Side-chain swaps in a minibinder against a Streptomyces metal-binding protein

The target was a metal-binding protein from Streptomyces, or possibly one domain of it.

Target sequence: MPFPFPAGAVRLAAAGACALALTTLPGCSDGGGGGGDGATEPASRSPASAGTQVTIKDFTFQPASLTVSPGAKVTVVNKDSTTHTLTASKGGSFDTGDIAPGRSATFTAPSTAGDFPYTCTIHPFMKGTLTVE

Starting minibinder: SWNLIMEEIREKDGKKYFFYLEKDENNNYLLEAYVEKDGKREFLEAEEMFEPEPVPEKMFKGMVKNILQ

All structures and binding effects here were predicted by a model, so experiments might show something different.

Trial 1 made the swap E47M in the starting binder, and predicted affinity increased. The glutamate, on the binder's fourth strand, had rested against target P124 and F125. Methionine kept both contacts and also reached target H123 as the pose shifted. A flexible, nonpolar side chain probably suited the proline and phenyl rings better than a carboxylate, which is costly to shield from water. This design became the incumbent, the base for the next trial.

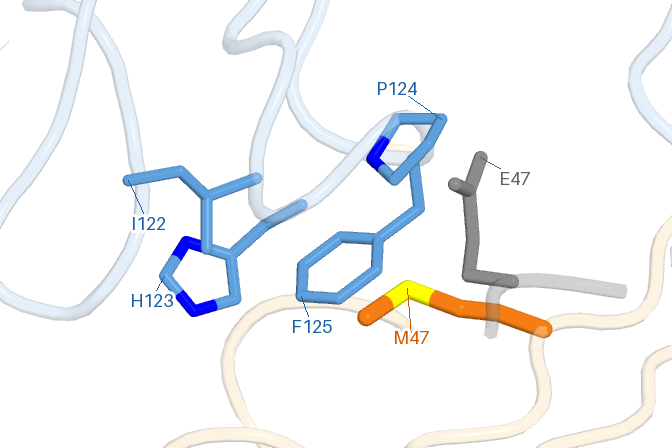
E47M beside target I122, H123, P124 and F125, with the old side chain in gray, the new one in orange and target residues in blue. Throughout, dashed lines are the polar contacts of just the one model drawn; the text goes by what most predictions agree on, which may be fewer bonds.

Trial 2, M47T/M49L/N66I, was far inferior by the score. In the binder's helix, N66 had hydrogen-bonded to the backbone of target F59 and K127 while touching F125. Isoleucine lay against target T60, F125 and M126, but its side chain could form no such bonds. On the fourth strand, T47 retained only target P124, while L49 picked up target I122 and H123. The lost backbone bonds and shorter reach at 47 may have outweighed the new packing, although no swap was tested alone. The incumbent stayed.

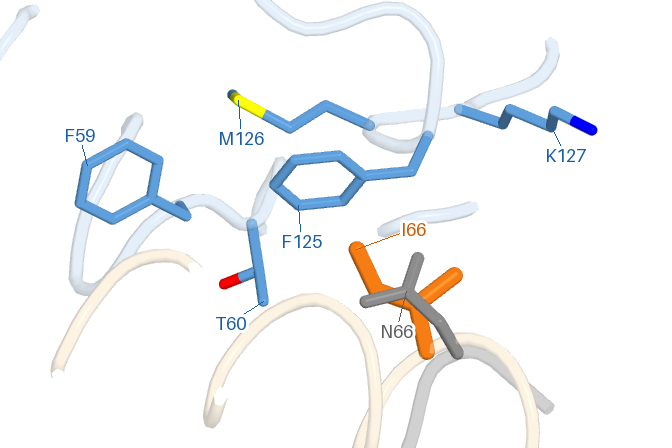
N66I with target F59, T60, F125, M126 and K127.

Trial 3 combined N27G/F43M/E51L and was predicted to boost binding greatly. Binder loop residue E51 had lacked a steady partner, whereas leucine settled against target H123 and F125. Neither G27 nor M43 held a contact, and the old F43 contact with target L12 disappeared. In the shifted pose, binder M49, P52 and Q69 met target F125, I122 and A64, respectively, and binder V55 left target F59. Wider nonpolar coverage around target F125 was a plausible cause, though the gain belonged to the swaps as a group. All three were carried forward.

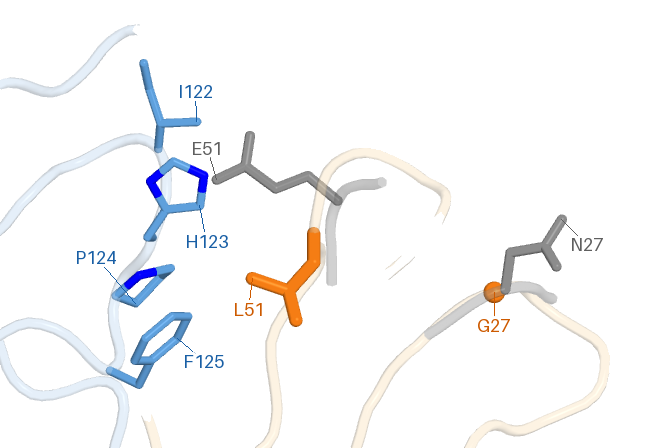
E51L and N27G with target I122, H123, P124 and F125, the old binder overlaid on the new pose.

In trial 4, E22A/M59I/K65I, the modelled interface deteriorated sharply. In the incumbent's helix, M59 had touched target F59, H123 and F125, and K65 had leaned on target T60; E22, on the second strand, had no steady contact. The variant could not be placed reliably, so its contacts were unknown. A branched isoleucine may have fitted among the target rings less well than methionine, but the other swaps could also have been responsible. None was kept.

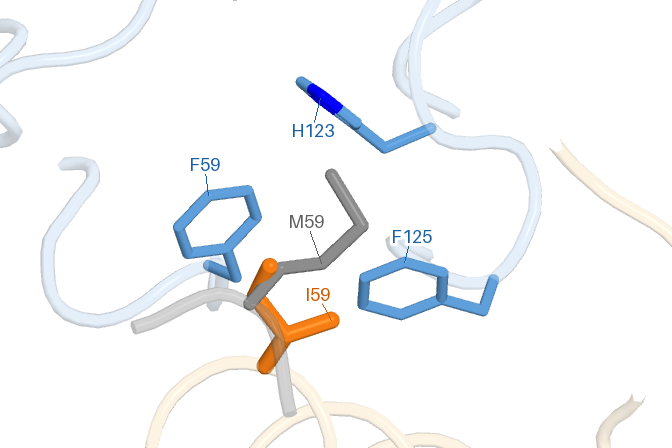
M59I with target F59, H123 and F125.

Trial 5 introduced P56D, which was predicted to stabilize the complex. This position, in the loop before the binder's helix, made no lasting target contact with either side chain. The pose moved and binder M59 lost its contact with target H123, so the contacts did not explain the gain. Removing proline's backbone restraint may have let the loop or helix settle differently. D56 joined the incumbent.

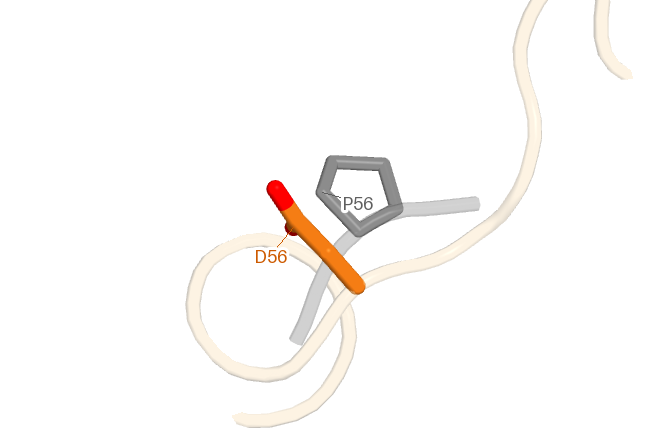
P56D, with no target residue near enough to be drawn.

Trial 6 tested E45Y, and predicted affinity was essentially unchanged. On the fourth strand, the glutamate had only grazed target K127, and the tyrosine only grazed target F125. An aromatic ring at the edge of the nonpolar patch apparently added little without closer packing. The incumbent kept E45.

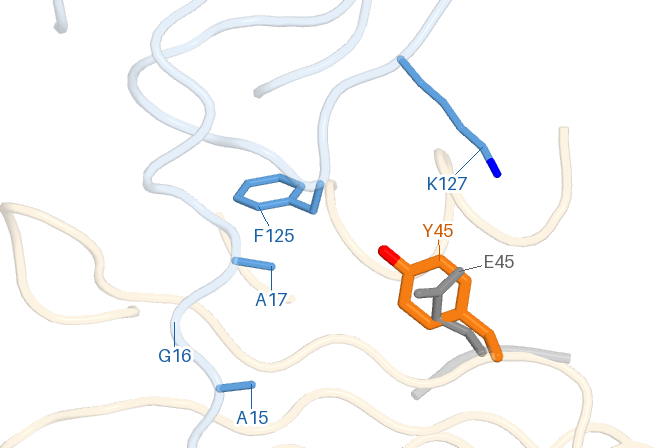
E45Y with target A15, G16, A17, F125 and K127.

Trial 7, E7R/R41P/K58R, came out about level by the score. In the helix, K58 had packed against target F59, while arginine formed salt bridges with target D58 and D80. Two previously unengaged strand positions met the target's N-terminal stretch: R7 touched target F3, and P41 touched target F5 and V10. Binder I9 and F18 gained contacts in that region too. Either these additions were worth little or they were offset by costs such as the lost ring contact. The swaps were set aside.

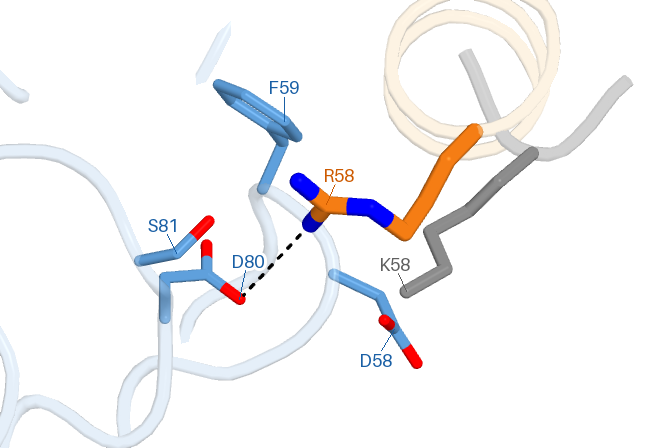
K58R with target D58, F59, D80 and S81.

Trial 8 brought in E7F/Y34F/L51Y and was predicted to diminish binding substantially. Binder L51 had lain against target H123 and F125. Tyrosine kept the histidine contact and hydrogen-bonded to the backbone of target I122, but gave up the phenylalanine. Its loop neighbours also let go: P52 lost target I122, and E53 lost the hydrogen bonds it made in the incumbent to target T82 and H123. Neither new phenylalanine engaged the target, although Y34 had brushed target P6. The bulkier residue at 51 may have displaced the loop, but its effect was not isolated. The incumbent stood.

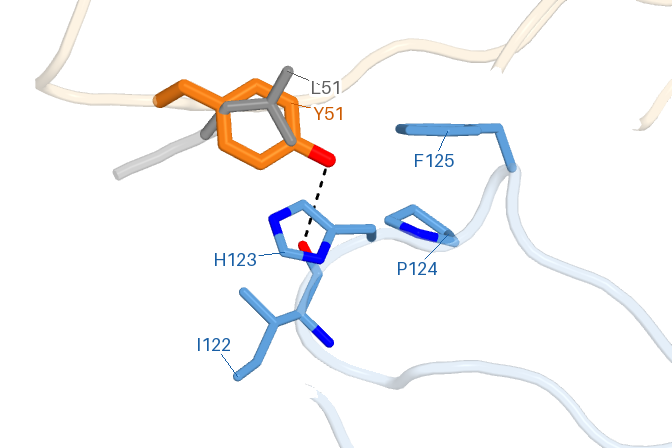
L51Y with target I122, H123, P124 and F125, the old binder superposed on the new pose.

Trial 9, M43F, restored a starting residue and left the modelled interface about as good as before. Methionine at this fourth-strand position had no steady partner, and phenylalanine made only glancing contact with target F3. This suggested that F43M had contributed little in trial 3, leaving E51L, perhaps with N27G, as the likelier cause. M43 remained.

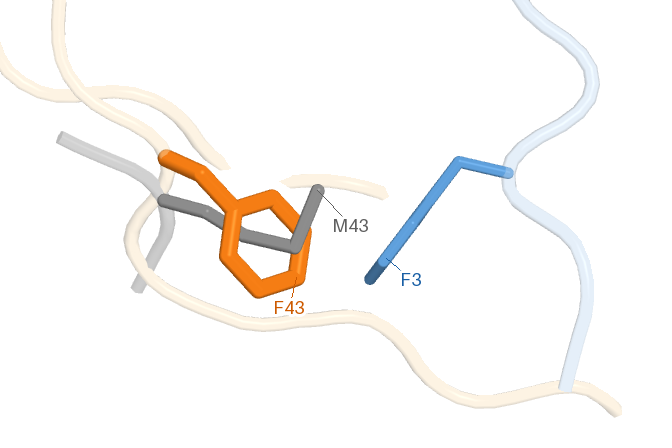
M43F near target F3, with the old binder laid over the new pose.

Trial 10 made the swap E22H, with no appreciable change in predicted binding. Neither residue at this second-strand position held on to the target. The shifted pose allowed a salt bridge between binder E45 and target K127, but this brought no evident benefit, and the swap was not kept.

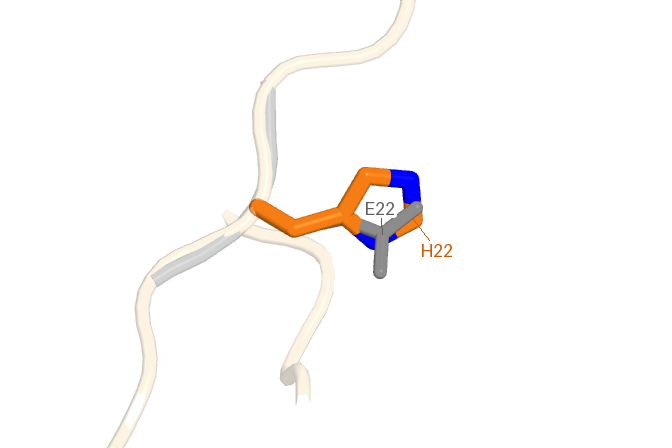
E22H, with the old binder overlaid on the new pose and no target residue close enough to show.

Trial 11, L4R, was neither superior nor inferior by the score. The pose moved, but this first-strand position had no steady target contact before or after. That probably explained why exchanging a nonpolar side chain for a charged one mattered so little. The incumbent retained L4.

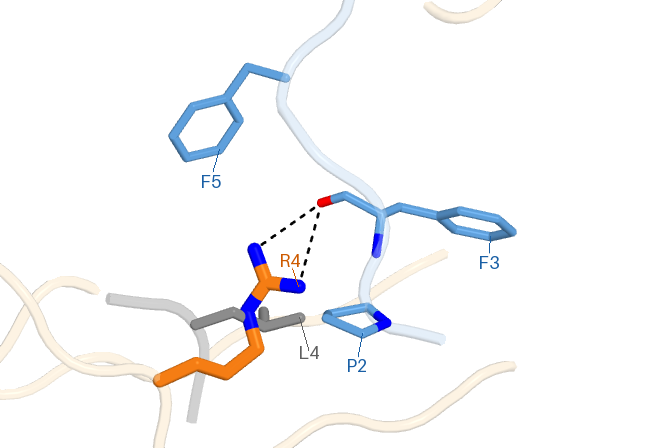
L4R with target P2, F3 and F5.

With E22V/M49V/K58G in trial 12, predicted affinity decreased steeply. Binder M49 had covered target P124 and F125, K58 had rested on target F59, and E22 had been free of the target. No dependable pose emerged for the variant. Valine may have been too short to stand in for methionine, and glycine both removed a packing side chain and could have loosened the helix. Their shares of the loss could not be separated, and the incumbent was unchanged.

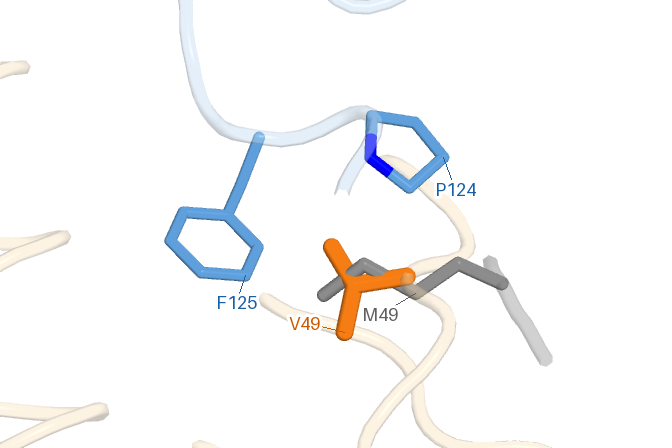
M49V with target P124 and F125, the variant placed on the earlier design's pose.

Trial 13 tried E32M, and the predicted stability of the complex stayed about the same. On the third strand, glutamate had skimmed target P6, whereas methionine packed against target F5. The salt bridge from binder E45 to target K127 appeared again. The same exchange had helped at position 47, which suggested that the value of nonpolar contact depended on which part of the target received it. The swap was dropped.

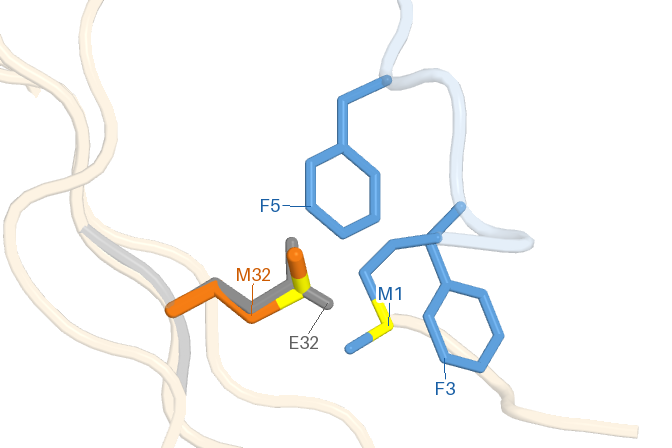
E32M with target M1, F3 and F5, the old binder superposed on the new pose.

Trial 14, E7D, made no clear difference to predicted affinity. The swap shortened a first-strand side chain while preserving its charge. Although the pose shifted, neither acid had a lasting target partner, consistent with the flat result. E7 stayed in the incumbent.

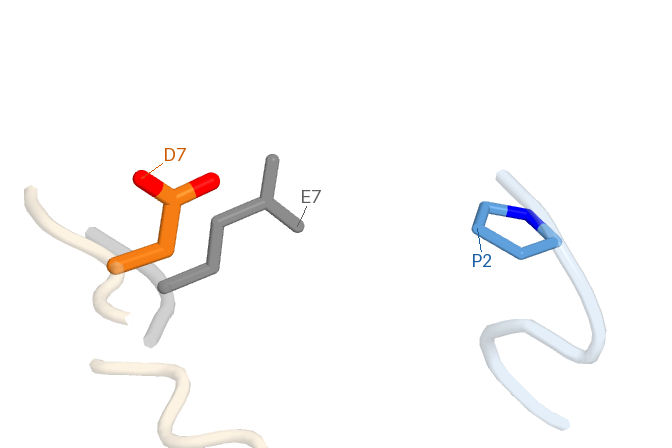
E7D near target P2.

In trial 15, Y20M roughly matched the incumbent by the score. Neither the tyrosine nor the methionine on the second strand made steady contact with the target, so there was apparently little at the interface to gain or lose. Y20 was retained.

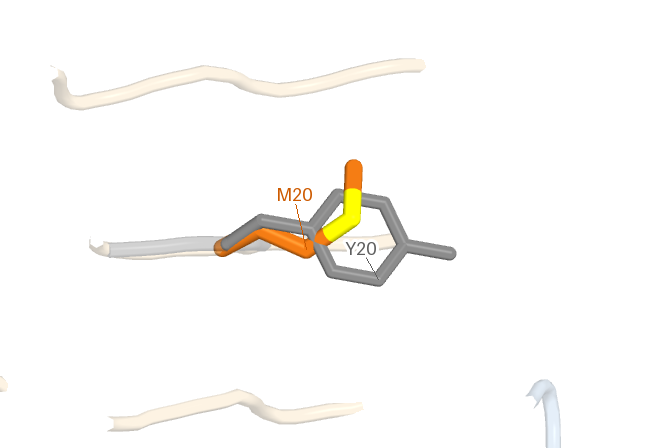
Y20M, with the old binder laid over the new pose and no target residue within drawing range.

Trial 16 introduced A46L, and the modelled interface neither improved nor deteriorated noticeably. This fourth-strand position remained without a steady contact. In the altered pose, binder E22 and E32 formed salt bridges with target R11, and binder E45 formed one with target K127. Such pairs often yield little when water competes for the charges, which may have been the case here. The swap was not adopted.

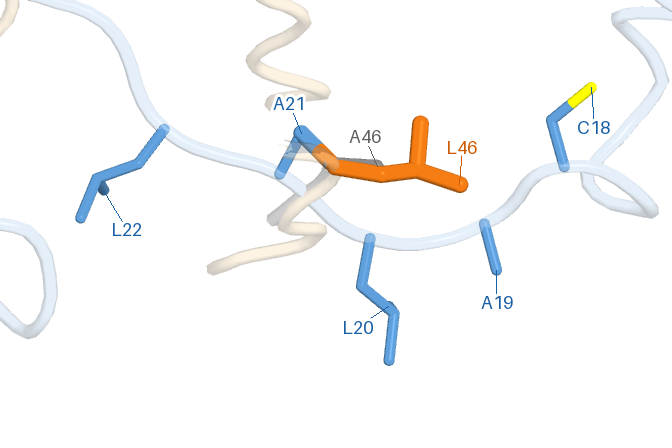
A46L with target C18, A19, L20, A21 and L22, the old binder overlaid on the new pose.

Trial 17, M43D/E53Y/K58W, was predicted to destabilize the complex severely. Binder loop residue E53 had hydrogen-bonded to target T82 and H123, K58 had lain along target F59, and M43 had no steady partner. The variant's placement was too uncertain to read contacts from. Tyrosine may have failed to reproduce the carboxylate's bonds, or tryptophan may have been too bulky where a slender lysine had fitted; a cost from D43 could not be excluded either. The incumbent held.

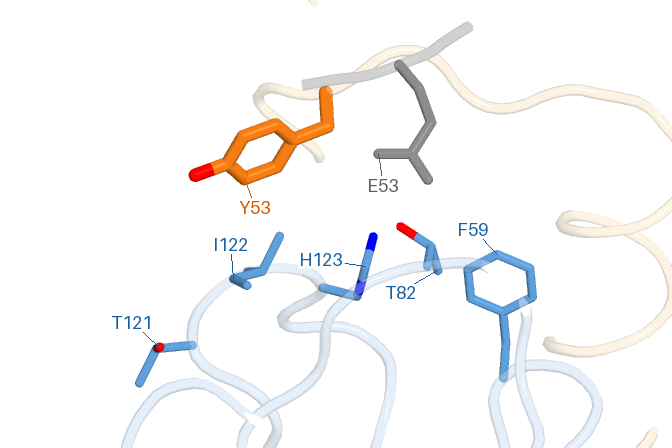
E53Y with target F59, T82, T121, I122 and H123, the variant placed on the earlier design's pose.

Trial 18 combined M47E/E48G/L51D and was far inferior by the score. Binder M47 had packed against target P124 and F125, but glutamate merely brushed target R11. Aspartate at 51 lost the leucine's contacts with target H123 and F125. Binder M49 also came away from target P124 and F125, and P52 from target I122. Position 48 had no steady contact either way, though glycine could have weakened the strand. Most plausibly, the new charges drove this segment off the nonpolar patch. The swaps were discarded.

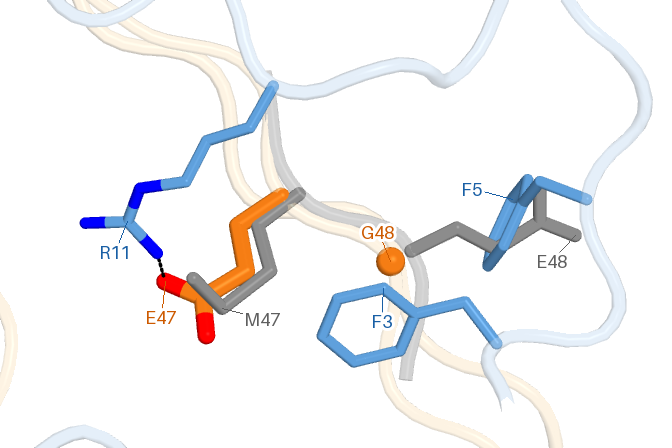
M47E and E48G with target F3, F5 and R11, the old binder superposed on the new pose.

The best design overall was the incumbent from trial 5, carrying N27G/F43M/E47M/E51L/P56D. It was far superior to the start by the score, and its interface was predicted with confidence.

Final minibinder: SWNLIMEEIREKDGKKYFFYLEKDENGNYLLEAYVEKDGKREMLEAMEMFLPEPVDEKMFKGMVKNILQ

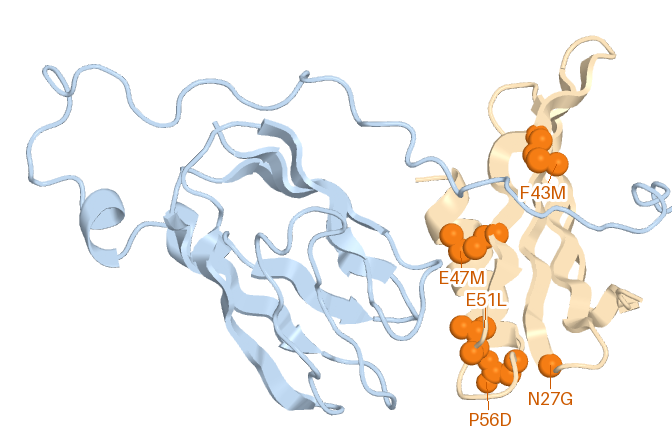
The whole final complex, with the target in pale blue, the binder in pale orange and side chains that differ from the start as orange spheres.

Against this target, the predictions favored nonpolar side chains gathered around target F125 and its loop neighbours. Binder M47 and M49 covered target P124 and F125, L51 met target H123 and F125, and P52 touched target I122. From the helix, M59 and M63 also packed against target F125, while K58 and M59 rested on target F59. Binder K65 and Q69 extended the interface to target T60 and A64. Single swaps supported methionine over glutamate at 47 and, without any direct contact, aspartate over proline at 56. The case for leucine at 51 and methionine at 49 and 59 rested on combined swaps, and M63 was never varied.

The favored design also kept polar side chains where the target offered hydrogen bonds: binder E53 to target T82 and H123, and binder N66 to the backbone of target F59 and K127. Extra salt bridges and contacts with the target's N-terminal stretch brought no clear predicted gain. The changes to avoid, each inferred from grouped swaps, were acids or shorter side chains across binder positions 47, 49 and 51, tyrosine at 51 or 53, glycine or tryptophan at 58, and isoleucine at the helix positions 59, 65 and 66.